User: The target is peptide deformylase, and the binder is a minibinder.

Target sequence: MAKLPILEFPDERLRTKAAPVDSVDDAVRQLVDDMFETMYAARGIGLAATQVDVHRRVIVMDISDDQSQPLVLINPEYTPLGEERQPMQEGCLSVPEYYAEVPRALRVRLKALDRDGQPYELEADGLLAHCIQHEHDHLEGVLFVDYLSALKRERVMKKMQKRHKLLQEA

Starting binder: ESPLERAIRFAERVLENGASEDGVAALFRFLHETRPVVFHQFLVERGLPGTNREIAESFLEFLREKAQ

Structure prediction before any mutation:
Amino acid sequence: MAKLPILEFPDERLRTKAAPVDSVDDAVRQLVDDMFETMYAARGIGLAATQVDVHRRVIVMDISDDQSQPLVLINPEYTPLGEERQPMQEGCLSVPEYYAEVPRALRVRLKALDRDGQPYELEADGLLAHCIQHEHDHLEGVLFVDYLSALKRERVMKKMQKRHKLLQEA
Amino acid sequence: ESPLERAIRFAERVLENGASEDGVAALFRFLHETRPVVFHQFLVERGLPGTNREIAESFLEFLREKAQ
Repeated sequence: MAKLPILEFPDERLRTKAAPVDSVDDAVRQLVDDMFETMYAARGIGLAATQVDVHRRVIVMDISDDQSQPLVLINPEYTPLGEERQPMQEGCLSVPEYYAEVPRALRVRLKALDRDGQPYELEADGLLAHCIQHEHDHLEGVLFVDYLSALKRERVMKKMQKRHKLLQEA
Repeated sequence: ESPLERAIRFAERVLENGASEDGVAALFRFLHETRPVVFHQFLVERGLPGTNREIAESFLEFLREKAQ
């Protein structure tokens, strides 16, 4: 297992639309294992392959408090359950230390493949529903800051530029 | 002492010290580092209300509920 570099906004590679996984083989399972190691080390609760410069429709998540419930989403699709949406505060490993409200569906139905390529379905609410929608956006090249006004997004870009400059000087 | 109990004490200290922007940011970094799921649950369930004091108070209330 390897810890992969996480891309940070405004890196253009975050804008790449992920391609479907044709077959869940050992290479895909190795990617999944590397993504979990990366996510856990960064103290994230979800990670999409786009964020580690791999353009496949693969997401890993764990919303348990003890890293005991890993969830693999390969070729994920979701459908909102109902029309209600609420603004919810979001953070992202690719936009560290920035939080903003994004309107999300309260409940979703997810369809995906697991680590062994077997299809599964679940209905999600709460943090799980939130995380599914957030991570799925990454596979479409969408970041949560895209929901913000142009002025707010420019402020985020300046904040990230300062961060990257400081990291280069260290 | 658990990371959640440490977070409660940290939040109490932030409030005692006037709920500065830097104090709240440090509290957020601490909880994200130690209990990332609890941190994201806070964001989703409580949001970030108005002032830094209101945020720190909401955060402390949330952590106390979580600890029970």

Reply: All structures and outcomes here are computed predictions, untested by experiment.

User: What does the swap L43K do to the binder?

Reply: It comes out far behind the starting design, our reference. L43, in helix 3, rests against target Q89 and Y99, and with lysine the model cannot place the binder reliably. A charge probably suits this spot poorly.

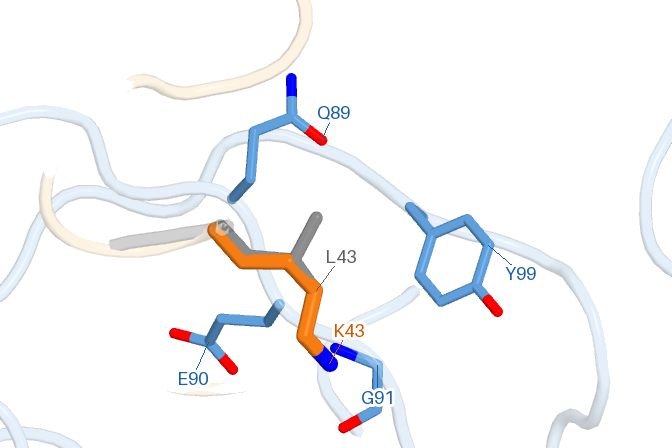
L43K overlaid on the earlier pose near target Q89 and Y99, with the old side chain gray, the new one orange and target residues blue. Only one of the repeated predictions is pictured each time, with dashes for its possible hydrogen bonds; the text follows the consensus of the predictions, so the two can differ.

User: And V44A, next door?

Reply: This is predicted to be very damaging. Valine touches target H130, whereas alanine touches target M88 instead. Losing two methyl groups likely leaves the space underfilled.

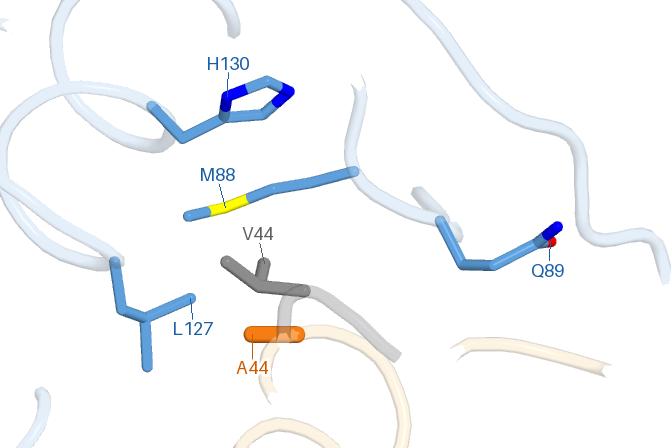
V44A with target M88, L127 and H130.

User: How does L43S fare?

Reply: By the model, it is far less likely to bind. Leucine's contacts with target Q89 and Y99 give way to an uncertain pose. Since both long lysine and short serine do badly, the position seems to need a nonpolar side chain.

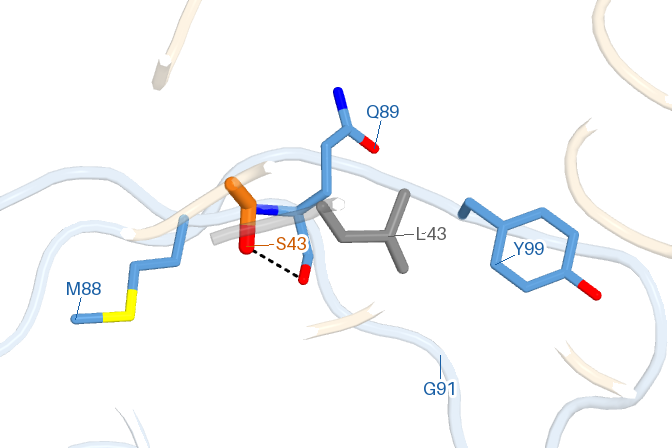
L43S with target Q89 and Y99.

User: What about R29Y in helix 2?

Reply: It is inferior to the reference by the score. Arginine lies against target E97 and forms a salt bridge with it, while tyrosine only grazes it. The lost charge pair is the likely cost.

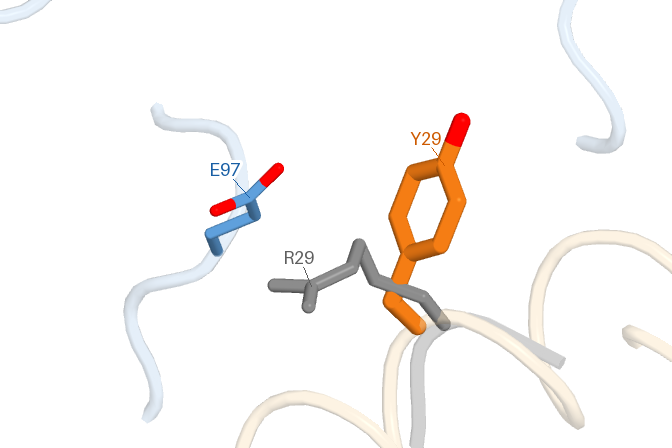
R29Y beside target E97.

User: What happens with V37S?

Reply: It falls behind in the prediction. This helix 3 valine nestles among target I45, I63, S64 and D65. Serine still meets I63 and makes hydrogen bonds to D65 and the S64 backbone, but these apparently do not repay the lost nonpolar packing.

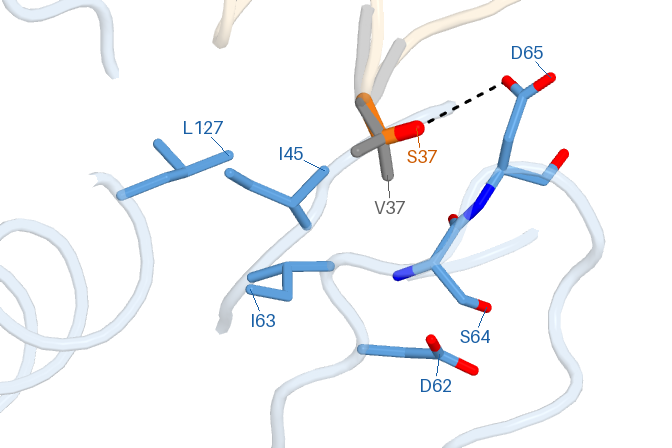
V37S among target I45, I63, S64 and D65.

User: And R35Y, in the loop before helix 3?

Reply: The swap is predicted to be damaging. Arginine's salt bridge with target D65 disappears, and tyrosine finds no lasting partner. Binder V37 also loses touch with D65, so the effect reaches a neighbor.

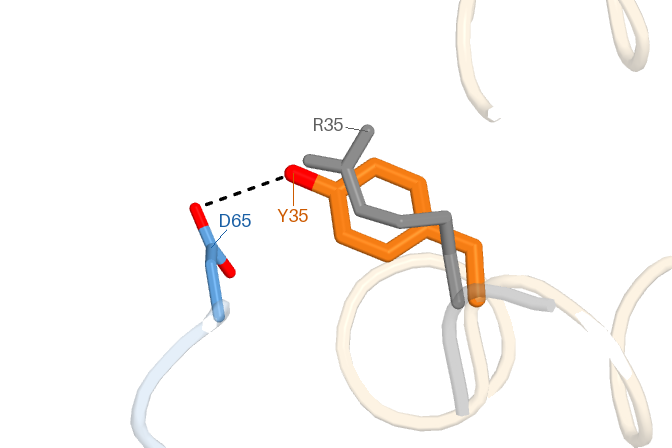
R35Y beside target D65.

User: What does H40F do?

Reply: It is predicted to be tolerated, with no gain, so the reference stays. Histidine in helix 3 contacts target I45 and L127, and phenylalanine retains I45. One flat ring seems able to stand in for another.

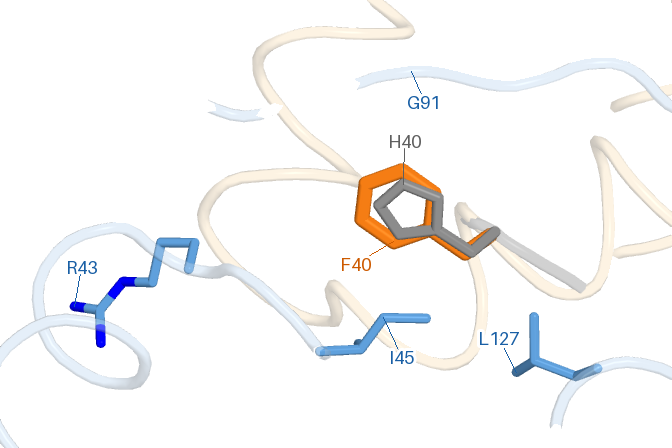
H40F with target I45 and L127.

User: How about R29T?

Reply: It comes out behind in the prediction. Short, neutral threonine loses the salt bridge to target E97 and holds no other contact. As with tyrosine, this suggests that arginine's positive charge matters.

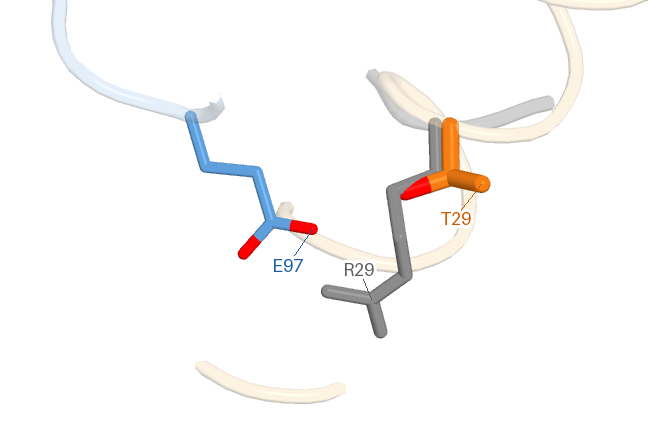
R29T beside target E97.

User: And H40N?

Reply: By the score, it is far inferior. Asparagine touches target I45 and L127 just as histidine does, so the contacts do not explain the drop. Given that phenylalanine is tolerated, a ring may cover these nonpolar residues better than a small polar amide.

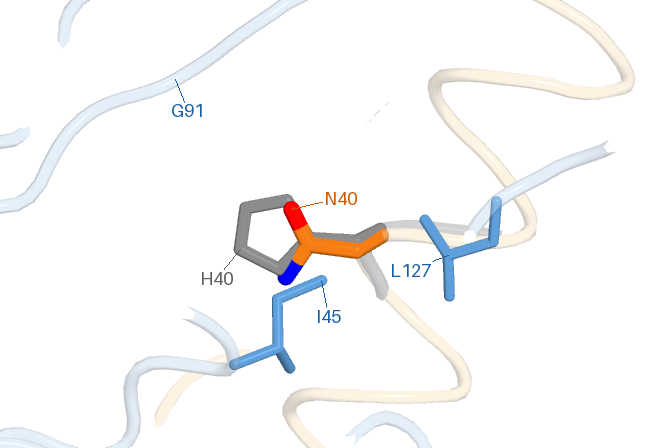
H40N with target I45 and L127.

User: What comes of F39L?

Reply: The prediction is about level, and the swap is not kept. Phenylalanine in helix 3 leans on target Y99, which leucine hardly reaches. Meanwhile, binder H32 shifts its hydrogen bond from the backbone of target R43 to that of A42. The ring at position 39 appears dispensable.

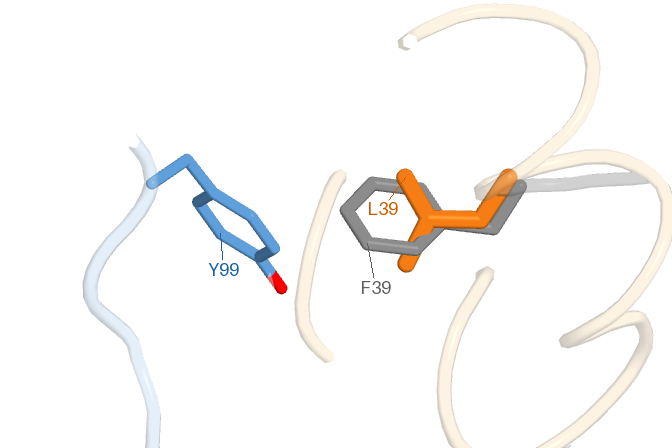
F39L beside target Y99.

User: What about R35E?

Reply: This variant is much less likely to bind, by the model. Where arginine pairs with target D65, glutamate would bring two negative charges together, and no dependable pose emerges. Repulsion could explain why it does worse than neutral tyrosine.

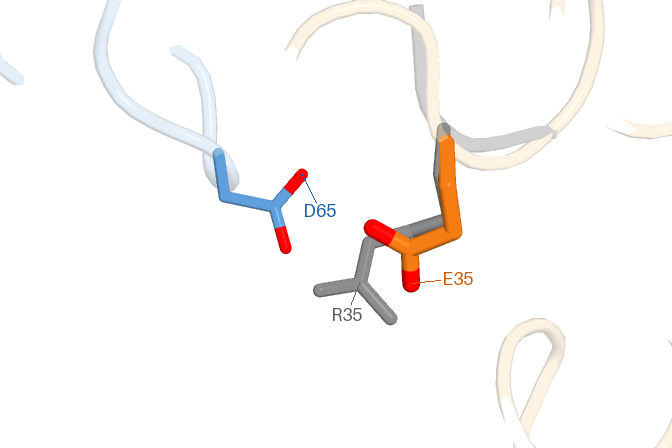
R35E overlaid on the earlier pose beside target D65.

User: And G47H, in the loop after helix 3?

Reply: It roughly ties with the reference by the score and is not carried forward. Glycine only brushes target Q89. Histidine hydrogen-bonds to target E101, and binder L43 gains a backbone-to-backbone hydrogen bond with Q89. Such bonds may add little because they replace bonds to water.

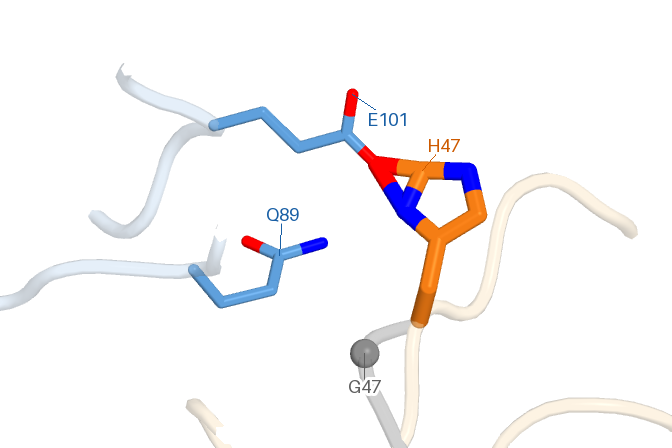
G47H with target Q89 and E101.

User: How does V44I fare?

Reply: It comes out ahead in the prediction and becomes the reference. Isoleucine keeps valine's contact with target H130 and also reaches target L127. Together with the alanine step, this suggests that filling the space with a little more nonpolar bulk helps.

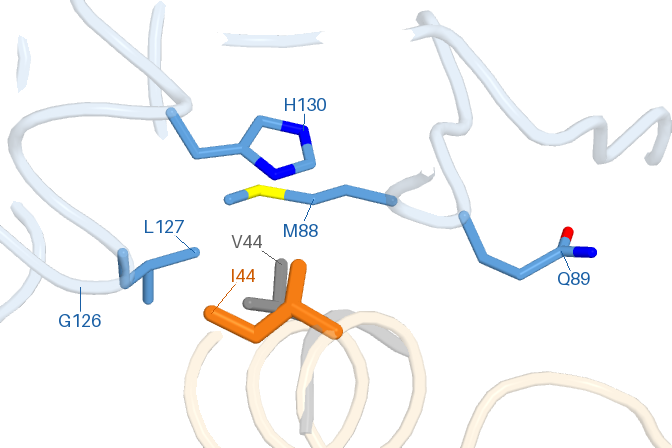
V44I with target M88, L127 and H130.

User: What does V37F do on that background?

Reply: It is predicted to be severely damaging. In the reference, valine fits against target I63, S64 and D65, but with phenylalanine the binder's placement becomes uncertain. The ring is probably too large, while serine was probably too small or polar.

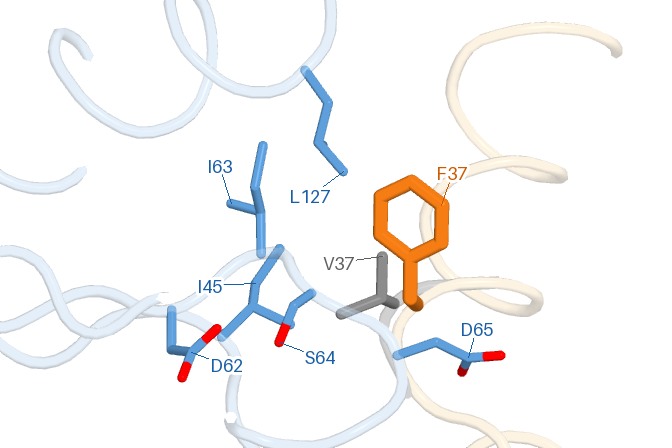
V37F among target I63, S64 and D65.

User: And F39L, now with I44 in the binder?

Reply: Again it is predicted to be tolerated, and again it is not kept. Leucine only skims target Y99, and binder L48 loses its contact there too. Binder H32 moves its hydrogen bond from the target's R43 backbone to A42. Binder E33 stops resting against R43, while binder T34 gains a backbone hydrogen bond to it. These shifts seem to balance out.

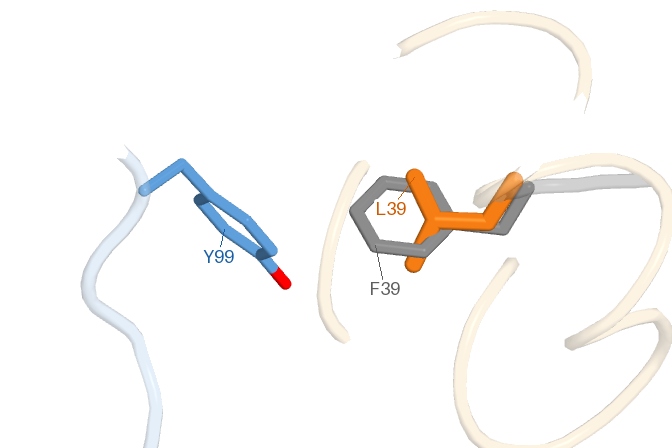
F39L beside target Y99.

User: What about T51S?

Reply: The prediction is essentially unchanged, so threonine stays. Neither residue holds a target contact from this loop position. Binder E33 trades packing against target R43 for a salt bridge with it, to no evident benefit.

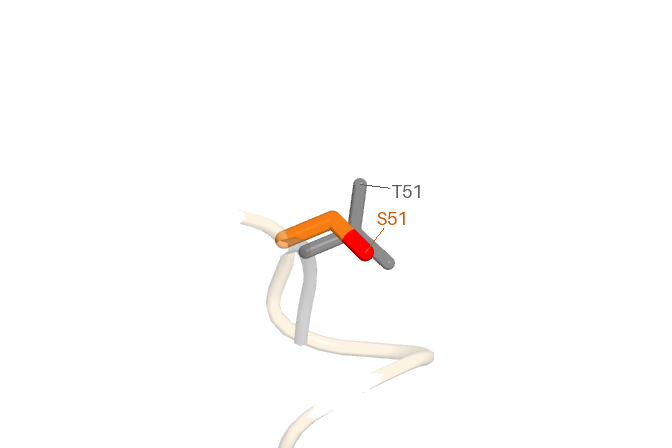
T51S, with no target residue close enough to draw.

User: And F59M in helix 4?

Reply: This step is predicted to be advantageous and gives the new reference. Neither phenylalanine nor methionine keeps contact with the target, so the interface does not explain the gain. An effect on the binder's own packing is possible, but that is a guess.

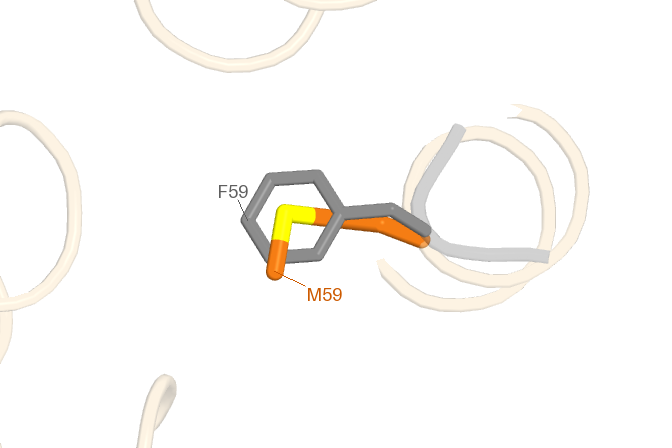
F59M, with no target residue close enough to draw.

User: Which design is best overall?

Reply: V44I+F59M, which is superior to the start by the score and has a confidently predicted interface.

Its sequence: ESPLERAIRFAERVLENGASEDGVAALFRFLHETRPVVFHQFLIERGLPGTNREIAESMLEFLREKAQ

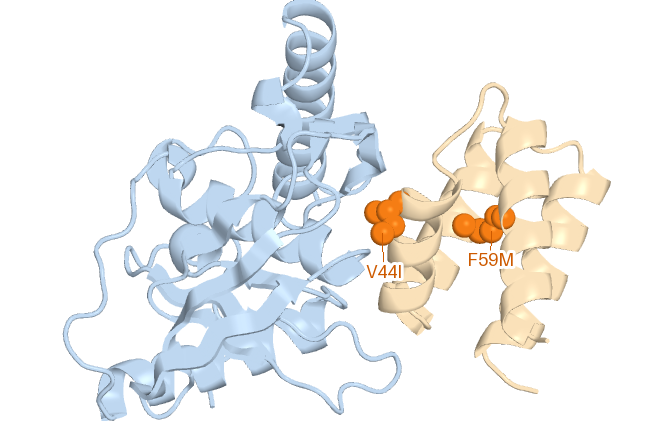
The final complex, with the target pale blue, the binder pale orange and the V44I+F59M side chains as orange spheres.

User: What does this target want from a binder?

Reply: The predictions favor a closely fitted, largely nonpolar face on binder helix 3. Position 37 suits valine against target I63, S64 and D65. Position 40 suits a ring, histidine or phenylalanine, near target I45. Position 43 suits leucine against target Q89 and Y99, and position 44 suits isoleucine, which meets target M88, L127 and H130 in the final design. Position 39 accepts phenylalanine or leucine.

Beside that face, they favor positive charges, with binder R29 and R35 pairing with target E97 and D65. Binder H32, E33 and P36 also meet target R43, and binder F28 and L48 meet target Y99, though no swap tests them. Away from the interface, methionine is favored at binder position 59 for unclear reasons.

The predictions argue against polar or charged residues at binder position 43, shrinking 44, a small amide at 40, serine or a bulky ring at 37, and removing either positive charge, above all by placing an acid opposite target D65.